# Side-chain edits to a minibinder for a bacterial DNA-binding protein

The target is a bacterial DNA-binding protein.

Target sequence: MNKAELVESIAEMTNLPKAVCKDALEACLDSITQALKSNKSVVLTGFGSFKVAKRKARMGVNPATGKKMQIPARKVARFSPGKALRGLIK

Starting binder sequence: SGEDRRRAAFLRLLLPLGVAAAENIDSRSERKQRRARRAFRPFLRAFDRYGIARERPRDVEIVRRAAAQ

Backbone model:
Amino acid sequence: MNKAELVESIAEMTNLPKAVCKDALEACLDSITQALKSNKSVVLTGFGSFKVAKRKARMGVNPATGKKMQIPARKVARFSPGKALRGLIK
Amino acid sequence: SGEDRRRAAFLRLLLPLGVAAAENIDSRSERKQRRARRAFRPFLRAFDRYGIARERPRDVEIVRRAAAQ
């Protein structure tokens, strides 16, 4: 399911015009993106949360060469489903 | 009705995202920020009709003010 198909699904579910649903969906995605860029989270009660997780740089071993290598620090965007959503997905 | 319940459920998820849009004041494009805030304007009457404004009056007012800018 791509974005256009999702917009159609939302419009059918809510009986709202597709143009209205598209604009709202794009605004939602943009708002989540901006929050994550600012290291803020977005919590959708009853669904889940979006946040940035950090991983520290550390030394590891290159499995192909056996030599030590640095695993660099990184940030990742993470979605954490809430209890209700996890209960629906078996 | 079942249609009303579905619409109310969607509106309850939409509202916190509208608040997030209103509270994003970073240095990104003012035009893009304004469009994102205004995207929630068509839902303001629905927030009132389906009781969302009664449940979360401060959040609805945040969205209303942002959409008017």

All structures and binding effects here come from computer modelling, not measurement.

## Trial 1

Problem: The starting binder is the first reference, the design to beat. Its Phe40, in helix 2, rests against target Ala27 and Cys28. What does F40L do?

Solution: The predicted effect is strongly negative, and the reference stands. The variant has no reliable bound arrangement, which suggests that the smaller leucine cannot replace the ring's broad packing surface.

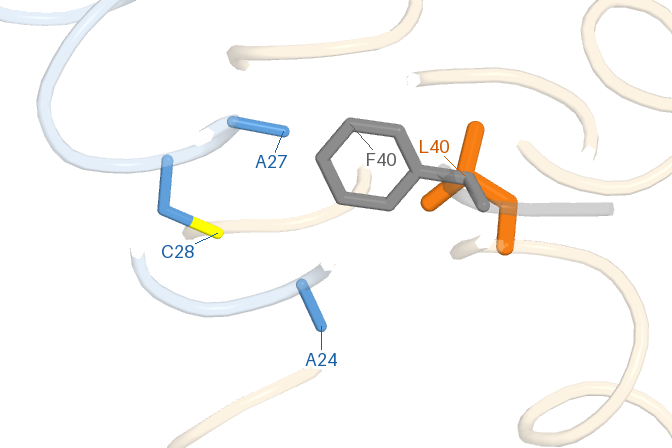
F40L beside target Ala24, Ala27 and Cys28, with the old side chain gray, the new one orange and target residues blue. Dashes in these pictures mark polar contacts in a single prediction; the text goes by what most predictions agree on, which may be fewer bonds.

## Trial 2

Problem: In binder helix 1, Phe10 touches target Ile10 and Thr14, while Leu17 meets target Cys28, Ile32 and Leu44. How does F10T+L17Y fare?

Solution: The pair has a strongly negative predicted effect and is dropped. The binder cannot be placed with confidence. Threonine removes nonpolar bulk and tyrosine brings a hydroxyl to a greasy patch, so either could be responsible.

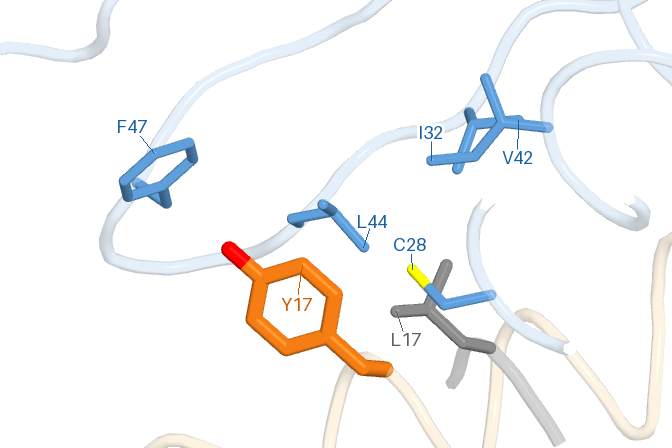
L17Y with target Cys28, Ile32, Val42, Leu44 and Phe47.

## Trial 3

Problem: Binder Gly18, in helix 1, makes no lasting contact with the target. What follows from G18L?

Solution: The predicted effect is positive, making this the reference. Leu18 only grazes target Ala24 and Cys28, but the binder shifts. It gains contacts with target Asn15 and Ala27 and a backbone hydrogen bond to Ser31, while giving up some packing at Asp30, Ile32 and Gln34. Leucine may work by steadying and reseating the helix.

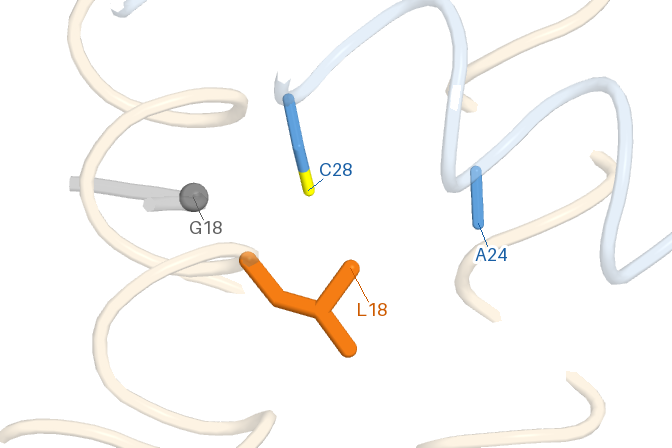
G18L with target Ala24 and Cys28.

## Trial 4

Problem: Binder Phe10 now touches target Ile10, Met13 and Thr14. Arg28, in a binder loop, lies against target Ala27 and forms a salt bridge with Asp30. What does F10M+R28L bring?

Solution: A positive predicted effect carries both edits into the reference. Met10 retains target Met13 and Thr14, and Leu28 packs against target Asp30. Binder Ser27 and Lys32 gain packing with target Gln34 and Asp30 respectively, though the backbone bond to target Ser31 goes. The surfaces may fit more closely, but neither edit can be credited alone.

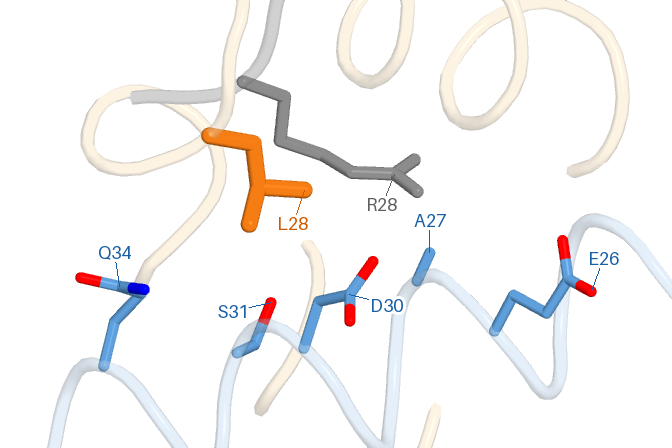
R28L with target Glu26, Ala27, Asp30, Ser31 and Gln34.

## Trial 5

Problem: In binder helix 2, Ala36 brushes target Ala27, and Phe43 covers target Leu16, Val20, Cys21 and Ala24. How does A36L+F43I compare?

Solution: The predicted effect is large and negative, so neither edit stays. Leu36 presses on target Ala27, but Ile43 reaches only target Val20, and binder Asn24 and Ala39 lose their packing. Loss of the ring is a plausible cause, as is crowding at position 36.

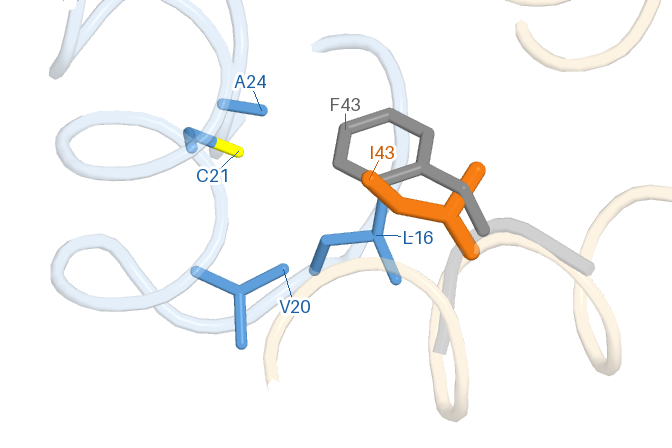
F43I with target Leu16, Val20, Cys21 and Ala24.

## Trial 6

Problem: Binder Leu11, in helix 1, sits against target Thr14. What happens with L11Q?

Solution: Its predicted effect is strongly negative, and leucine remains. Gln11 finds no stable partner, and its neighbours rearrange: binder Arg7 leaves target Thr14 and Asn15, while binder Arg6 and Ala9 replace Met10 at target Met13. A nonpolar side chain here probably helps seat the helix.

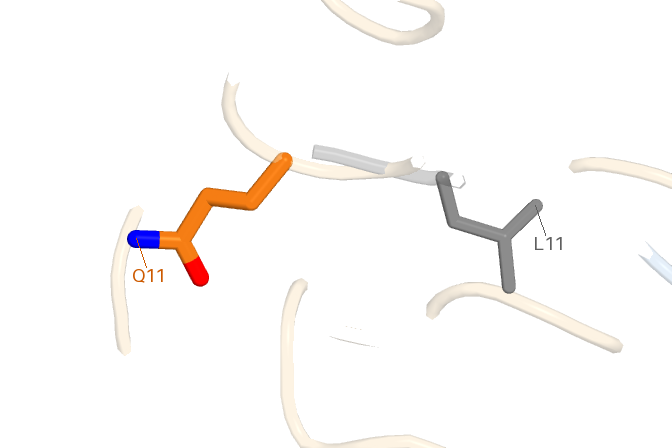
L11Q, with the old binder overlaid on the new pose and no target residue near enough to draw.

## Trial 7

Problem: Binder Pro42, in helix 2, contacts target Val20. What is the effect of P42T?

Solution: The predicted effect is neutral, leaving the reference unchanged. Thr42 keeps that contact, and the binder adds packing at target Leu16 and Ala27 to no clear benefit. Either compact side chain seems adequate.

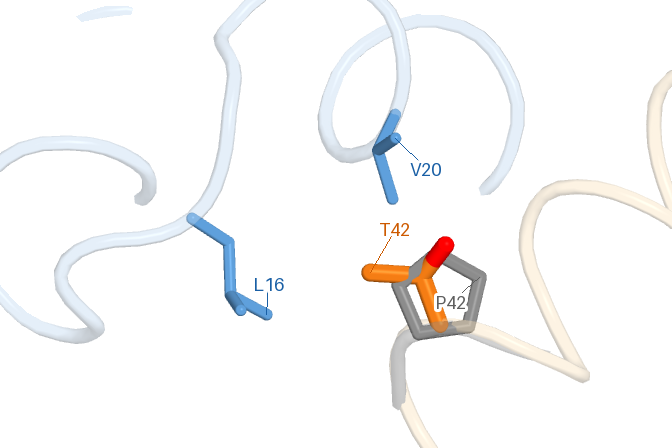
P42T with target Leu16 and Val20.

## Trial 8

Problem: In the reference, Leu17 of helix 1 lies against target Cys28 and Leu44. What does L17W do?

Solution: The predicted effect is positive, and Trp17 joins the reference. It keeps those partners and also reaches target Ile32, Phe47 and Phe50. The broad indole probably fills this hydrophobic patch between helix and strands more completely. Size alone at position 17 is therefore unlikely to explain trial 2.

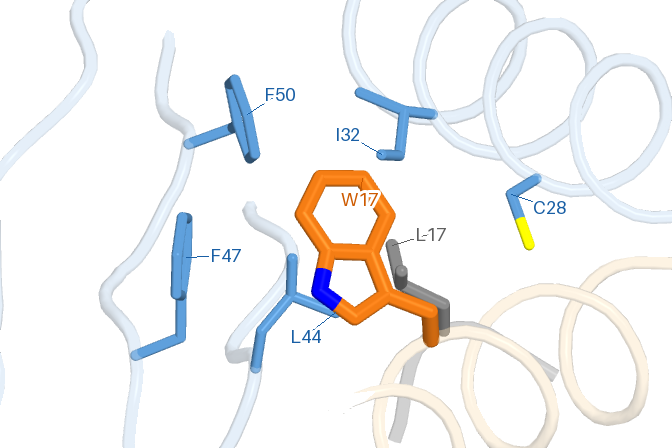
L17W with target Cys28, Ile32, Leu44, Phe47 and Phe50.

## Trial 9

Problem: Binder Leu13, in helix 1, skims target Phe47, while binder Arg58, in helix 3, has no regular target partner. How does L13R+R58E fare?

Solution: The pair is neutral in the prediction and is not kept. Neither new residue holds a target contact, so both charges probably remain in water. Binder Met10 slips off target Thr14, and binder Trp17 off target Phe50, without evident cost.

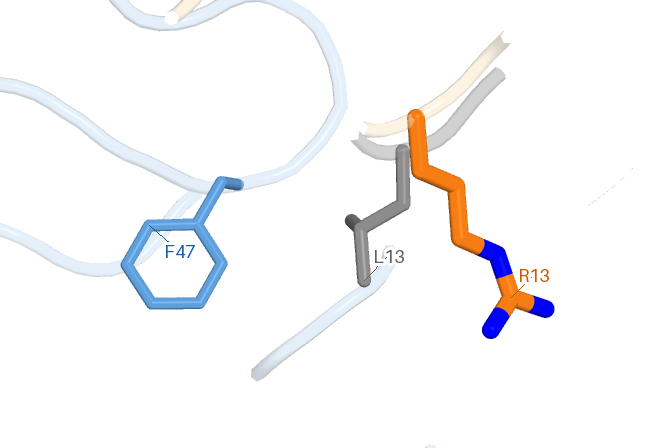
L13R with target Phe47.

## Trial 10

Problem: Binder Asn24, late in helix 1, touches target Ser31. What comes of N24E?

Solution: The predicted effect is negligible, so asparagine stays. Glu24 touches target Ser31 and Ala35 and forms a salt bridge with target Lys40. The cost of drawing charges out of water may offset their attraction.

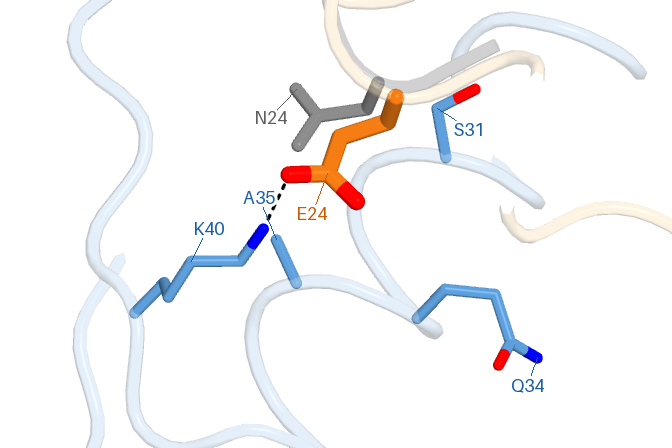
N24E with target Ser31, Gln34, Ala35 and Lys40.

## Trial 11

Problem: Binder Ala36, in helix 2, makes light contact with target Ala27. How does A36R compare?

Solution: The edit is set aside, with a negative predicted effect. Arg36 hydrogen-bonds to target Ser31 and the Ala27 backbone, and forms a salt bridge with target Asp30. However, binder Ser27 and Lys32 lose their packing against target Gln34 and Asp30. The long side chain may disturb more than it adds.

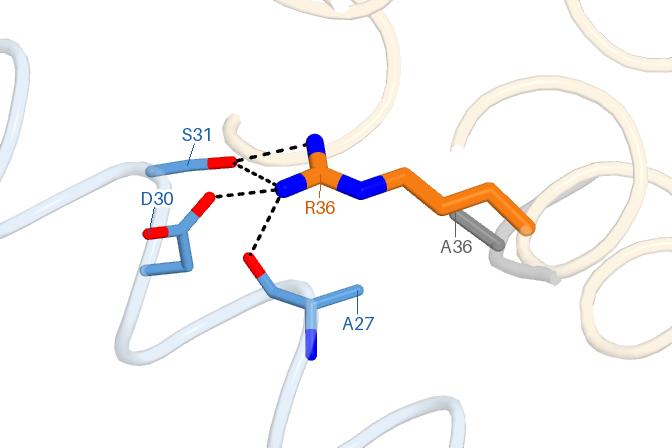
A36R with target Ala27, Asp30 and Ser31.

## Trial 12

Problem: Binder Arg35, in helix 2, forms a salt bridge with target Asp23 and lies near the positive charge of target Lys22. What does R35N do?

Solution: The prediction is essentially unchanged, as is the reference. Asn35 only just reaches target Asp23. Removing an attraction and a repulsion together may roughly balance out.

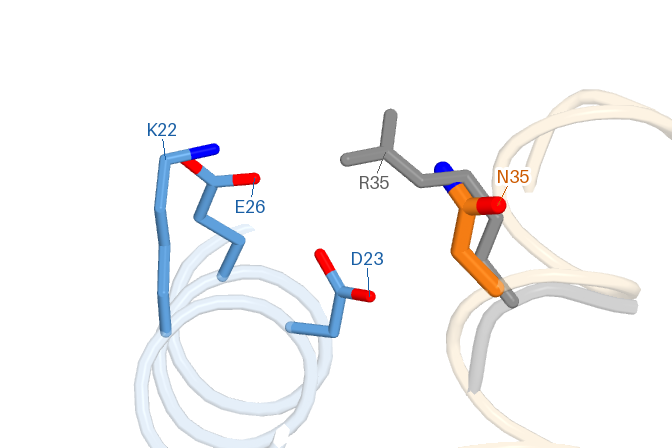
R35N with target Lys22, Asp23 and Glu26.

## Trial 13

Problem: Binder Leu11 rests on target Thr14. What follows from L11F?

Solution: The predicted effect is neutral, and leucine is retained. Phe11 touches target Thr14 and Leu16, but binder Met10 loses target Thr14 and binder Phe43 loses target Cys21. Taken with L11Q, this suggests that nonpolar character matters more here than exact shape.

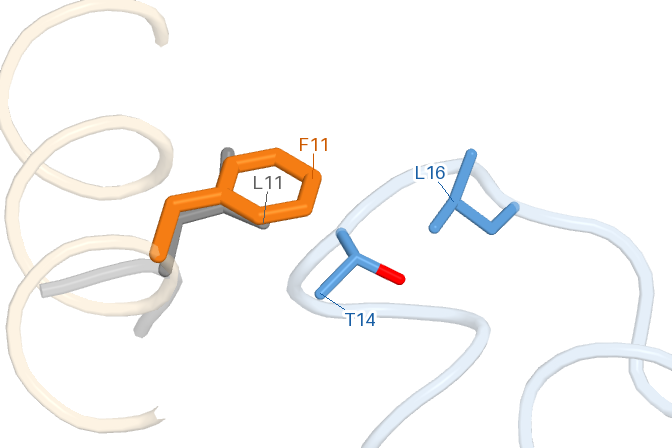
L11F with target Thr14 and Leu16.

## Trial 14

Problem: Binder Ala39, in helix 2, lies against target Asp23 and Ala24. How does A39L fare?

Solution: A large negative predicted effect rules the edit out. No dependable bound structure emerges, so there are no contacts to explain it. The helices probably approach too closely here to admit leucine.

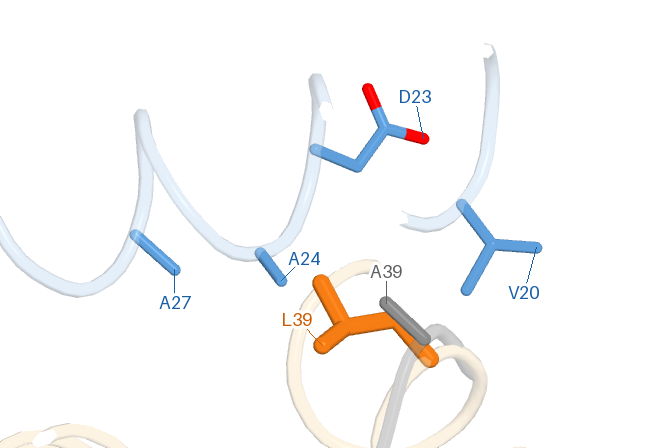
A39L with target Val20, Asp23, Ala24 and Ala27.

## Trial 15

Problem: Binder Arg7, early in helix 1, lies along target Thr14 and Asn15. What happens with R7S?

Solution: Little change is predicted, and the reference holds. Ser7 hydrogen-bonds to the backbone of target Met13, and binder Leu13 settles against target Phe47. These contacts may make up for the arginine's packing.

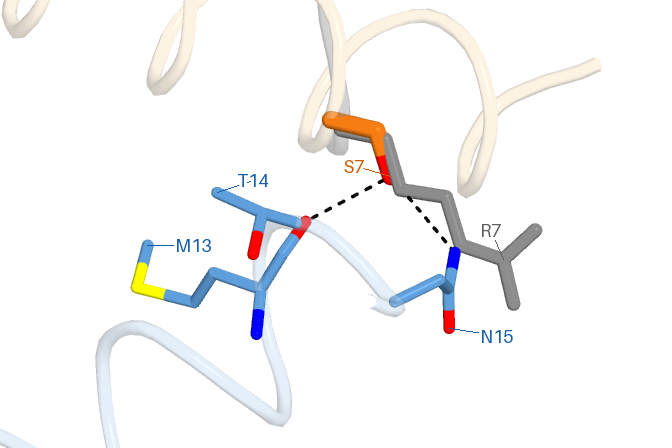
R7S with target Met13, Thr14 and Asn15.

## Trial 16

Problem: Binder Leu13 is in glancing contact with target Phe47. What does L13F bring?

Solution: With a neutral predicted effect, it is not carried forward. Phe13 packs against target Phe47, but binder Trp17 loses target Phe50, so one aromatic contact may simply replace another.

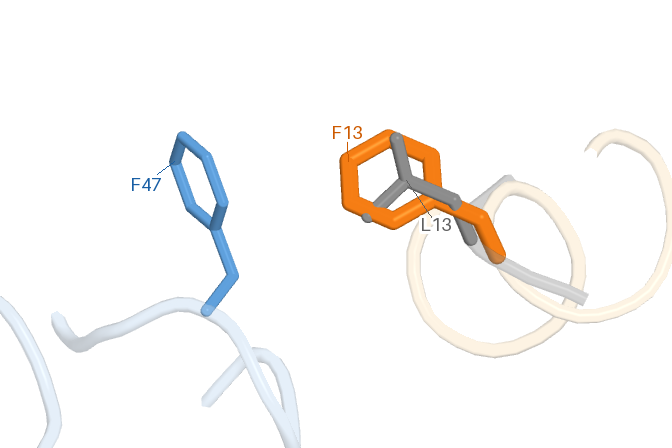
L13F with target Phe47.

## Trial 17

Problem: Binder Pro16, in helix 1, meets target Leu44 and Thr45. How does P16V compare?

Solution: The predicted effect is neutral, and proline stays. Val16 has the same partners, suggesting that either small nonpolar residue serves. Nearby, binder Leu13 gains packing with target Phe47 as binder Met10 loses target Thr14.

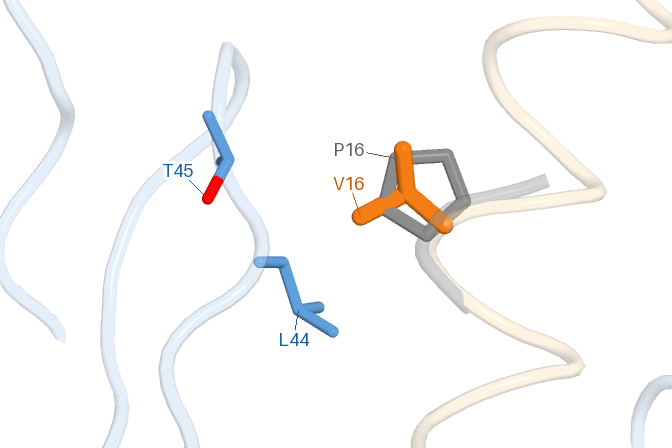
P16V with target Leu44 and Thr45.

## The resulting design

The best design in the series carries F10M+L17W+G18L+R28L. Relative to the start, the predicted effect is strongly positive, and the interface is modelled with confidence.

Final binder sequence: SGEDRRRAAMLRLLLPWLVAAAENIDSLSERKQRRARRAFRPFLRAFDRYGIARERPRDVEIVRRAAAQ

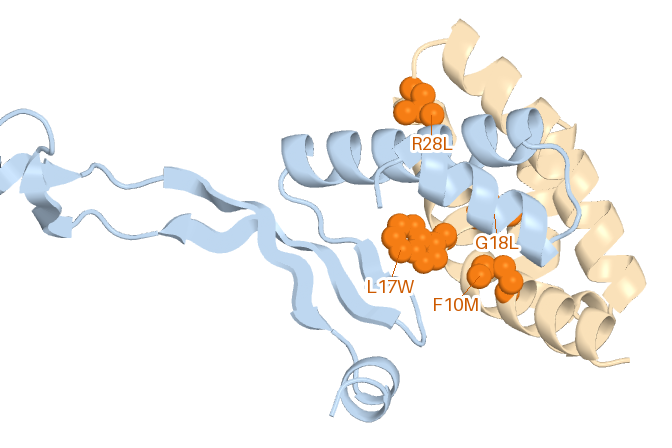
The final complex, with the target pale blue, the binder pale orange and side chains that differ from the start as orange spheres.

## What this target wants from a binder

The predictions favor a largely nonpolar face across binder helices 1 and 2. Tryptophan at position 17 spans the patch formed by target Cys28, Ile32, Leu44, Phe47 and Phe50, and leucine is preferred to glycine at binder position 18. Position 11 suits leucine or phenylalanine against target Thr14. Binder Phe40 is worth keeping, although it is not among the final design's main contacts. Binder Phe43, over target Leu16, Val20, Cys21 and Ala24, also looks valuable, as does the binder's combination of Met10 and Leu28, but that evidence comes only from paired edits.

The predictions argue against bulk at binder Ala39 and probably Ala36, and against polar glutamine at position 11. Binder positions 7, 13, 16, 24, 35, 42 and 58 tolerate the edits tried. New salt bridges from positions 24 and 36 bring no predicted gain, so the favored approach is to fill the hydrophobic patches and keep side chains small where binder helix 2 runs closest to the target.